Student: The target is a MerR family transcriptional regulator from Vibrio, possibly just one domain of it: MLIGAFSKQYNVTERTIRHYESIGLLPTLARNGRYRVFDQDAHQRMMFISRCKQIGLTLSEISELIPFFDAPKGERCKASLKVITDKKSVLNYEIEQKRAQLSRLEQLEKEVQQRIANTC

The starting binder is this nanobody: EVQLVESGGGLVQAGGSLRLSCAASGSIFGIRRMGWYRQAPGKQRVVVASISSDGDTLYSNSVKGRFTISRDNAKNTVYLQMNSLKPEDTAVYYCWLTLDEGGVYWGQGTQVTVSS

Predicted complex (target, then binder):
């Protein structure tokens, strides 16, 4: 499969595909003459990358999983669990910060409402 | 450009020890995880060990207790201490790293041969 068809199948730009190759997320591709050929390993790798992005992993987090892509199931699970656990911690921290911000706005809303009752 | 250079491979008898090192150089702003994999002839690559920037380690079951991974962040270097070596540890050992901004980079490999 050539880059144009691969781009269409996974709904990613050709620039993005070339970037993934250059940073090691996709394997070094075989060529048929001057054209890159995307084989089954490239398809499996791209499906994995796509699933990781869908659940909100960053390119950096996905890169930590790539070395374990072909590892035995237990080793893949350990690597994945570490990445998932770290991502959950970051998300929980962000949720707590958003809750604090909302509480501040709720207090300001009360203060502004009292001002409106008096003068606005 | 990131470059990785492995050293420390060689021939050793079963039960012996080797220490691999791998130095990273080039355009590096932050190394997130470093590790080793190995590939025996006709076999698929297998991750051996990895270590994060905060020192969290992962080992394959086949090497746990025998191999120790460590890193020197000031030198951008990763080490693999291999003890109690077995003939099945014979392979080309490759270092790898990931960057904070994303991407995976691989070394050229160093041969480890364990004779019975």
């Amino acid at each position: 499969m050539l880059i144009g068809a691969f781009s269409k199948q996974y709904n990613v730009t050709e620039r993005t595909i070339r970037h993934y190759e250059s940073i090691g997320l996709l394997p070094t591709l075989a060529r048929n003459g001057r054209y890159r050929v995307f084989d089954q390993d490239a398809h499996q790798r791209m499906m994995f990358i796509s699933r990781c992005k869908q659940i909100g992993l960053t390119l950096s987090e996905i890169s930590e999983l790539i070395p374990f892509f072909d590892a035995p199931k237990g080793e893949r699970c350990k690597a994945s669990l570490k990445v998932i656990t770290d991502k959950k911690s970051v998300l929980n921290y962000e949720i707590e910060q958003k809750r604090a911000q909302l509480s501040r706005l709720e207090q300001l809303e009360k203060e502004v409402q009292q001002r409106i009752a008096n003068t606005c | 450009e990131v470059q990785l250079v492995e050293s420390g491979g060689g021939l050793v008898q079963a039960g012996g020890s080797l220490r691999l090192s791998c130095a990273a150089s080039g355009s590096i702003f932050g190394i997130r995880r470093m590790g080793w994999y190995r590939q025996a002839p006709g076999k698929q690559r297998v991750v051996v060990a990895s270590i994060s920037s905060d020192g969290d380690t992962l080992y394959s079951n086949s090497v746990k207790g025998r191999f120790t991974i460590s890193r020197d962040n000031a030198k951008n270097t990763v080490y693999l201490q291999m003890n109690s070596l077995k003939p099945e540890d014979t392979a080309v050992y490759y270092c790898w790293l990931t960057l904070d901004e994303g991407g995976v980079y691989w070394g050229q490999g160093t041969q480890v041969t364990v004779s019975s």

Where do they meet?

Tutor: On a largely helical target surface comprising Ile23 to Leu25, the stretch from Leu59 to Ala71, and a helix bearing Glu75, Lys78, Ala79 and Lys82. Numbering is sequential along each chain, without an antibody scheme. Nothing here is measured: the structures are predicted, and each outcome comes from comparing computed interface scores.

Student: The first step is G103A, in the nanobody's CDR3. Gly103 hydrogen-bonds through its backbone to target Ser63. What happens?

Tutor: It ranks worse, and no reliable binding arrangement emerges. Glycine permits tight approaches and unusual backbone angles, so even a methyl group may interfere. The starting design remains the baseline, the best so far.

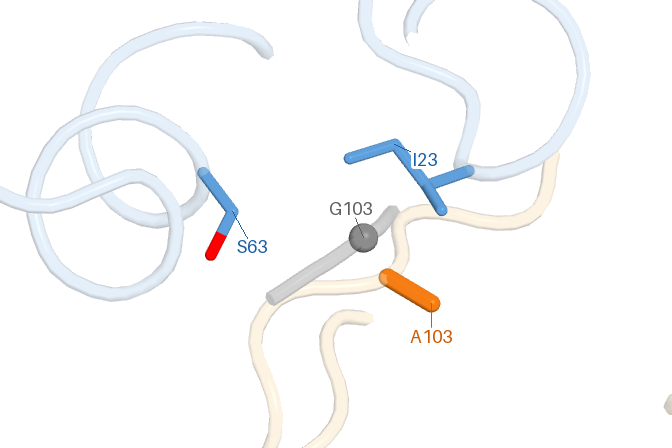
G103A near target Ile23 and Ser63, with the old side chain gray, the new one orange and target residues blue. Dashes in these pictures mark polar contacts in a single prediction; a bond that most other predictions lack is treated as absent in the text.

Student: What about S52D/Y105R? Ser52 in CDR2 has no stable contact, and Tyr105 in CDR3 only grazes target Ser22 and Ile23.

Tutor: The pair is predicted to be helpful and becomes the baseline. Arg105 hydrogen-bonds to the backbone of target Ile23, while Asp52 brushes target Lys82. Framework Arg45 also gains a salt bridge to target Asp70, though two packing contacts elsewhere disappear. Arginine's reach may help, but neither mutation can be credited alone.

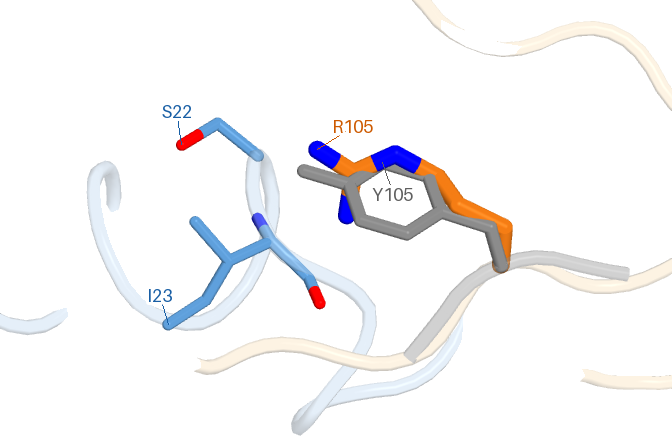
Y105R beside target Ser22 and Ile23.

Student: Next is G102T/G103L. Gly102 lightly touches target Ser60 and Ser63, and Gly103 has its backbone bond to Ser63.

Tutor: This is far inferior by the score, with no dependable placement, so it is dropped. Given the alanine result, leucine at 103 is a plausible cause, although Thr102 may contribute.

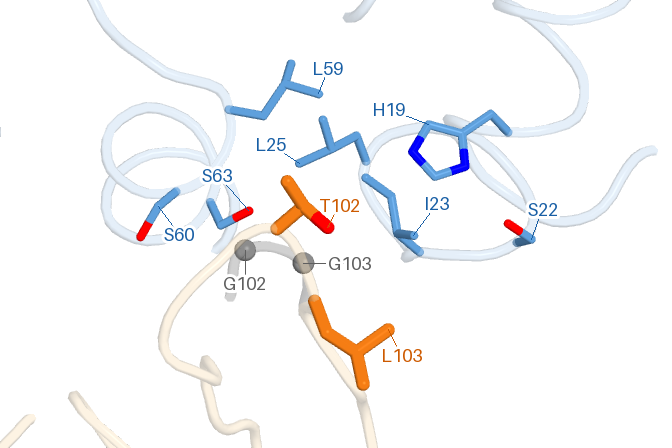
G102T/G103L amid target residues including Ile23, Leu59, Ser60 and Ser63.

Student: And V104G? Val104 in CDR3 makes a backbone-to-backbone hydrogen bond with target Ile23 and rests against Ser63, Ile66 and Pro67.

Tutor: It ranks far worse, and the nanobody's position becomes uncertain. Valine probably fills a small hydrophobic hollow while steadying the backbone for that bond. Glycine offers neither bulk nor stiffness, so Val104 stays.

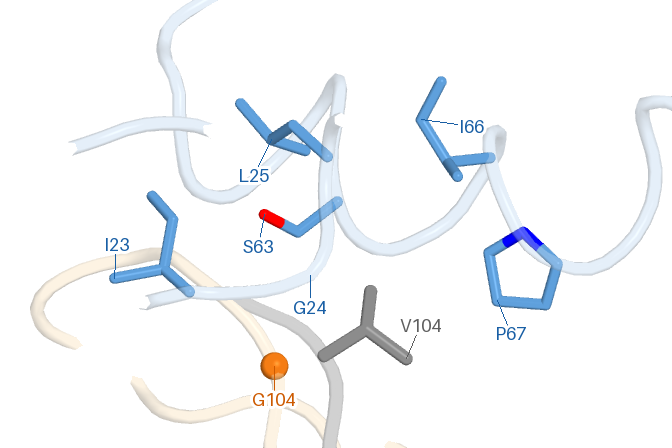
V104G with target Ile23, Ser63, Ile66 and Pro67.

Student: In CDR2, how does S50N/D56N fare? Ser50 skims target Phe68, and Asp56 has no consistent partner in this baseline.

Tutor: It is predicted to be harmless, ranking about level, and the baseline is unchanged. Asn50 lies against target Phe68, while Asn56 remains unengaged. An added contact need not improve a design.

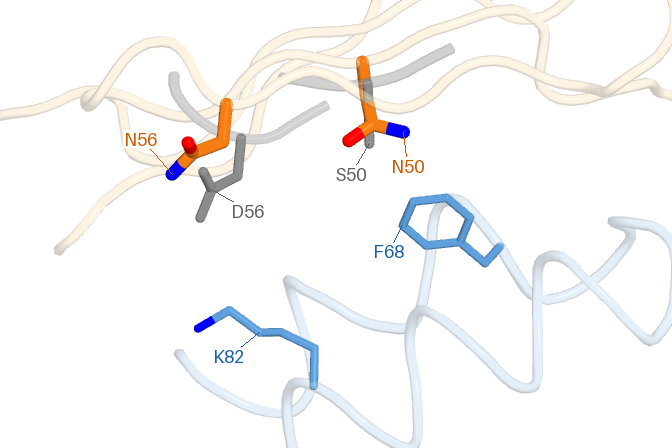
S50N/D56N near target Phe68 and Lys82.

Student: Take V104E, again replacing the valine that bonds to target Ile23 and nestles against Ser63, Ile66 and Pro67.

Tutor: The mutation is predicted to be very harmful, leaves no trustworthy complex and is discarded. Burying a carboxylate among mostly nonpolar neighbors would be costly. Together with glycine, this suggests the position needs hydrophobic bulk.

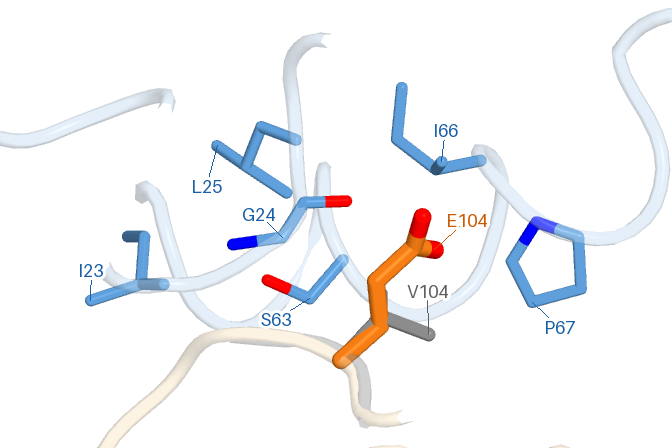
V104E laid onto the earlier design's pose, near target Ile23, Ile66 and Pro67.

Student: What does G103T do to the glycine whose backbone bonds to target Ser63?

Tutor: It ranks worse, so glycine stays. Thr103 leans on target Ile23 instead of bonding to Ser63. Nanobody Val104 loses target Ile66 and Pro67, and Arg105 loses its bond to Ile23. Despite some new contacts, a side chain here seems to push the loop out of its seat.

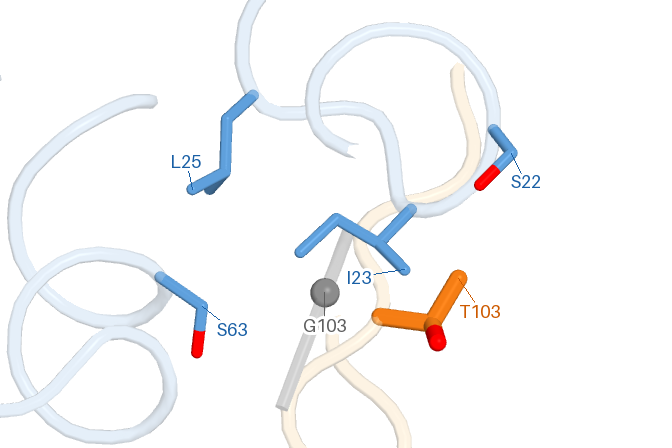
G103T among target Ser22, Ile23, Leu25 and Ser63.

Student: Then F29S/V104A? Phe29 in CDR1 makes no lasting contact, while Val104 holds its place against target Ile23, Ser63, Ile66 and Pro67.

Tutor: By the score it is far inferior, with no convincing docking, and it is set aside. Alanine may be too small for the hollow, though losing Phe29 could also disturb CDR1's own structure.

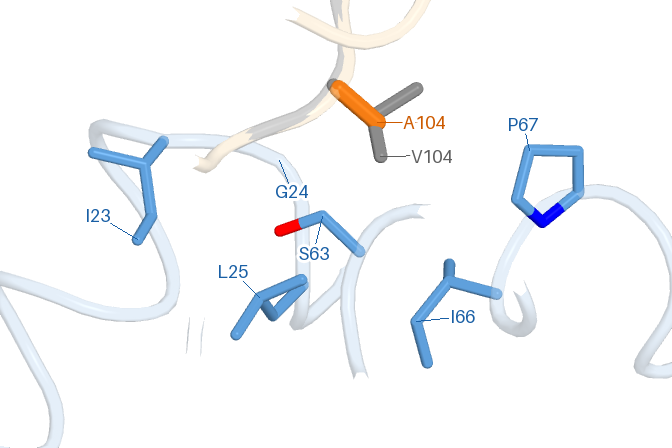
V104A near target Ile23, Ser63, Ile66 and Pro67.

Student: Consider R33K/S50T/L58D/G102A. Arg33 in CDR1 forms a salt bridge with target Glu64 and touches Phe68. Leu58 in CDR2 lies on target Phe68 and Lys78. Ser50 grazes target Phe68, and Gly102 grazes Ser60 and Ser63.

Tutor: The combination is predicted to be harmful and is not kept. Lys33 retains the salt bridge, Asp58 forms one with target Lys78, Thr50 still only skims Phe68, and Ala102 meets target Leu59 and Ser60. Both 33 and 58 let go of target Phe68, so uncovering that ring may outweigh the gains, though no single mutation is isolated.

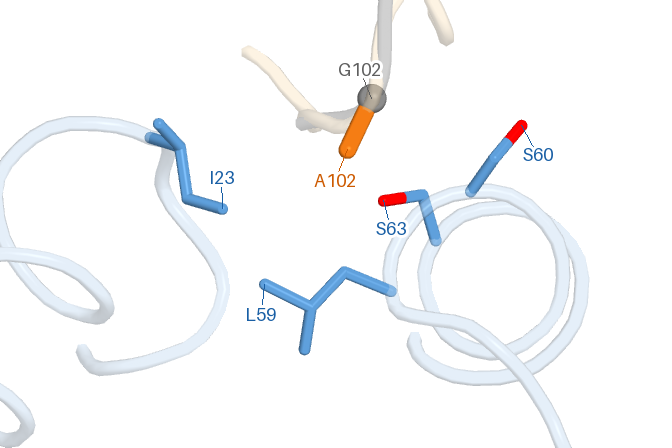
G102A with target Ile23, Leu59, Ser60 and Ser63.

Student: How about G102E alone, where glycine makes only glancing contact with target Ser60 and Ser63?

Tutor: It is superior by the score and becomes the baseline. Glu102 hydrogen-bonds to target His19 and lies along Ile23, Leu59 and Ser60. Its methylene groups probably cover nonpolar surface while its tip reaches a polar partner. Contacts shift elsewhere too, with framework Arg45 gaining a bond to the backbone of target Pro67.

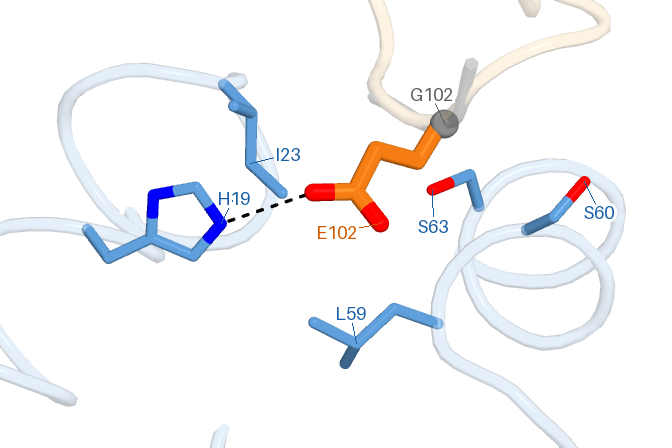
G102E with target His19, Ile23, Leu59, Ser60 and Ser63.

Student: Now R33K/L58M/E102M/G103S. Arg33 engages target Glu64, Phe68 and Ala79, and Leu58 touches Phe68, Lys78 and Ala79. Glu102 has the contacts just described, and Gly103 bonds to target Ser63.

Tutor: That ranks far worse, yields no credible arrangement and is dropped. Methionine cannot reproduce glutamate's bond to target His19, and position 103 again acquires a side chain. Either could matter, as could the other two mutations.

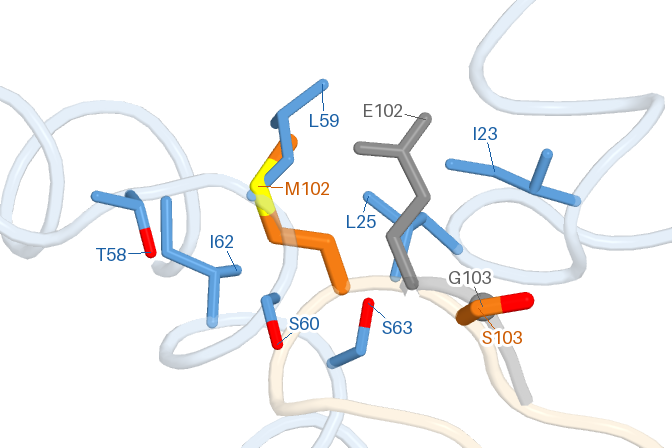
E102M/G103S laid onto the earlier design's pose, near target Ile23, Leu59, Ser60 and Ser63.

Student: What of L58F by itself? The leucine sits against target Phe68, Lys78 and Ala79.

Tutor: It is inferior by the score, so the baseline keeps leucine. Phe58 contacts target Phe68, Glu75 and Lys78 but misses Ala79, and nanobody Arg33 stops packing against Glu64 and Phe68. In these surroundings, the larger ring may unsettle its neighbors.

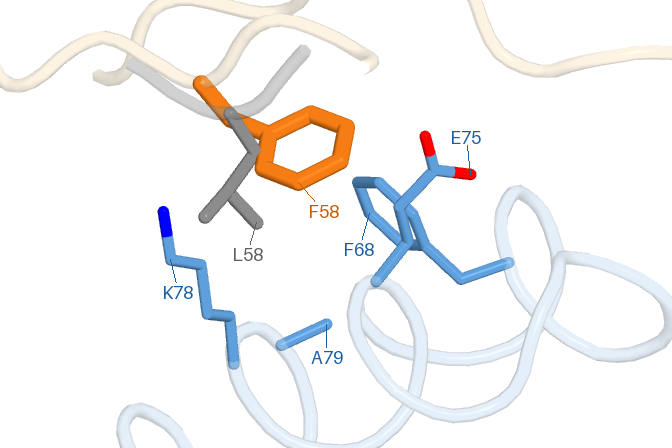
L58F beside target Phe68, Glu75, Lys78 and Ala79.

Student: And S50P/D56S/L58F/D100G? Ser50 brushes target Phe68, Asp56 has no steady partner, and Leu58 touches target Phe68, Lys78 and Ala79. Asp100 in CDR3 bonds through its backbone to target Ser60.

Tutor: Together they are predicted to be helpful, and all four enter the baseline. Pro50 and Phe58 both meet target Phe68, and Phe58 also reaches Glu75, Lys78 and Ala79. Ser56 stays free, while the Gly100 backbone bonds to target Ser63. Nanobody Arg33 trades its salt bridge with target Glu64 for a bond to that residue's backbone, and Thr98 bonds to Glu64 too.

Since L58F alone ranks worse, its partners matter. Proline may complete the hydrophobic patch, or glycine may let CDR3 settle away from acidic target Glu64, but these effects cannot be separated.

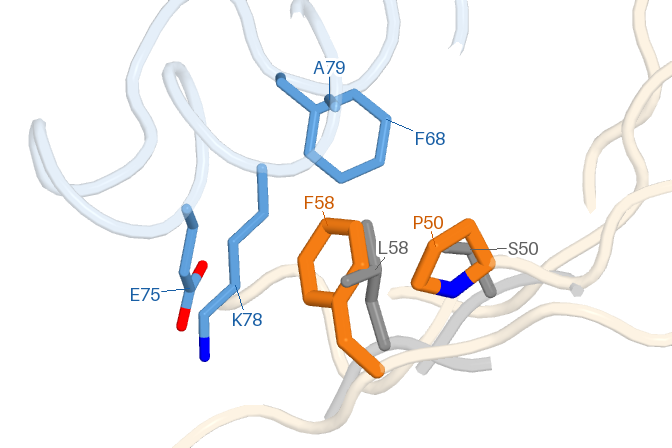
L58F/S50P around target Phe68, Glu75, Lys78 and Ala79.

Student: Next comes F29S/D52S/T98V/V104N. Phe29 has no regular contact, and Asp52 rests on target Lys82. Thr98 in CDR3 touches target Ser63 and bonds to Glu64, while Val104 bonds to Ile23 and touches Ser63 and Ile66.

Tutor: The set is predicted to be very harmful, with no reliable pose, and the baseline stands. Valine at 98 lacks threonine's hydroxyl, and asparagine makes 104 polar. The latter fits the earlier results at 104, though the blame may be shared.

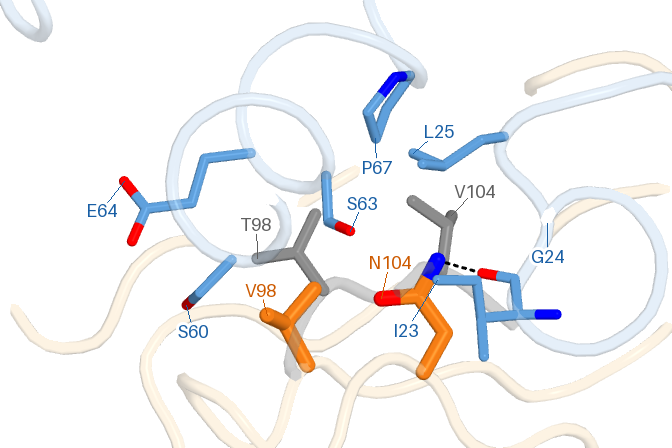
V104N/T98V near target Ile23, Ser63, Glu64 and Pro67.

Student: What follows from R32L/R33K in CDR1? Arg32 bonds to target Ser60 and lies against Glu64. Arg33 bonds to the backbones of target Glu64 and Ala79, and touches Ala79 and Lys82.

Tutor: The pair ranks worse and is not adopted. Leu32 keeps only the packing against target Glu64, and Lys33 only forms a salt bridge with it. Nanobody Thr98 loses its bond to Glu64, while Asp52 ends up near that like charge. Arginine's several hydrogen-bond donors probably support a network that positive charge alone cannot.

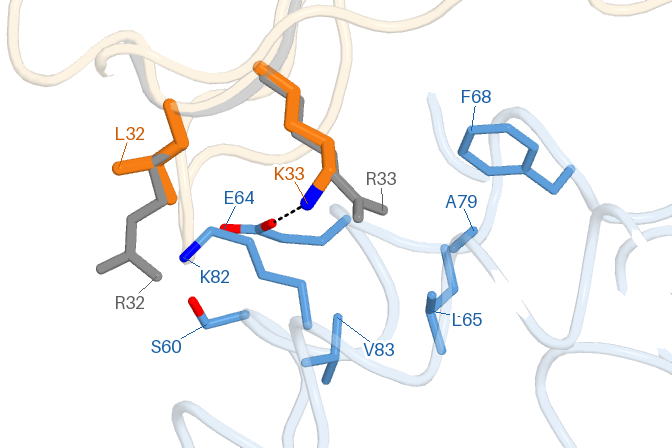
R33K/R32L with target Ser60, Glu64, Ala79 and Lys82.

Student: And R33K/D52F/F58Y/G100S? Arg33 links the backbones of target Glu64 and Ala79, and Asp52 touches Lys82. Phe58 covers target Phe68, Glu75, Lys78 and Ala79, and Gly100 bonds to Ser63.

Tutor: It is far inferior by the score and is dropped. With no dependable structure, contacts cannot explain why. Every variant containing R33K ranks worse, but that mutation never appears alone.

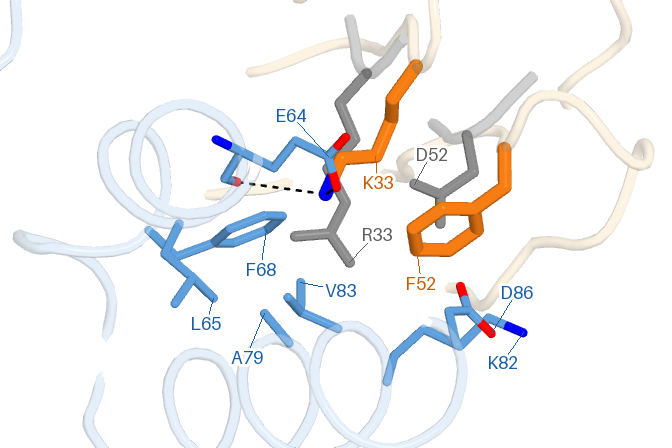
R33K/D52F near target Glu64, Phe68, Ala79 and Lys82.

Student: Which design is best overall?

Tutor: The one carrying S50P/S52D/D56S/L58F/D100G/G102E/Y105R: EVQLVESGGGLVQAGGSLRLSCAASGSIFGIRRMGWYRQAPGKQRVVVAPIDSDGSTFYSNSVKGRFTISRDNAKNTVYLQMNSLKPEDTAVYYCWLTLGEEGVRWGQGTQVTVSS

It ranks far better than the start, although its predicted interface is only moderately confident and real binding is unknown.

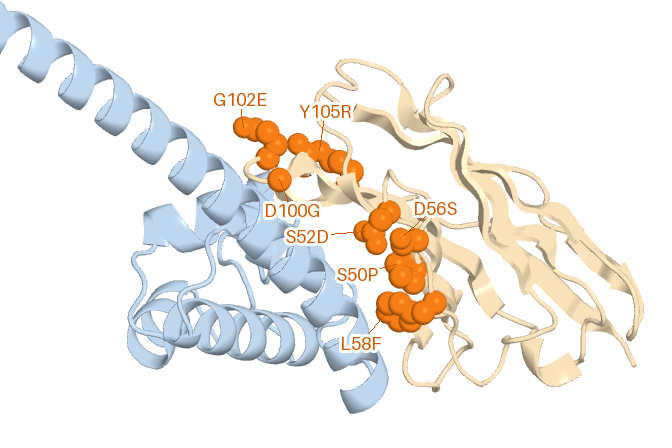
The final complex, target pale blue and binder pale orange, with side chains that differ from the start as orange spheres.

Student: So what does this target want from a binder?

Tutor: The predictions favor a CDR3 fitted closely against target Ile23, Ser63 and Ile66, with compact, hydrophobic valine at 104 and no side chain at 103. They favor glutamate at 102, although its contacts are no longer evident in the final model. Arg105, introduced together with Asp52, reaches the backbone of target Ile23.

Around target Pro67 and Phe68, they favor nonpolar cover from the nanobody's Val47, Trp96 and Trp106, plus Pro50 and Phe58 in the combination that includes Ser56 and Gly100. Hydrogen-bond donors supply the rest: nanobody Arg32, Arg33 and Thr98 around target Ser60, Glu64 and Ala79, and Arg45 at target Asp70.

They disfavor enlarging 103, shrinking 104 or making it polar, and installing Phe58 alone. More tentatively, they argue against replacing the CDR1 arginines or giving up cover on target Phe68 for a salt bridge.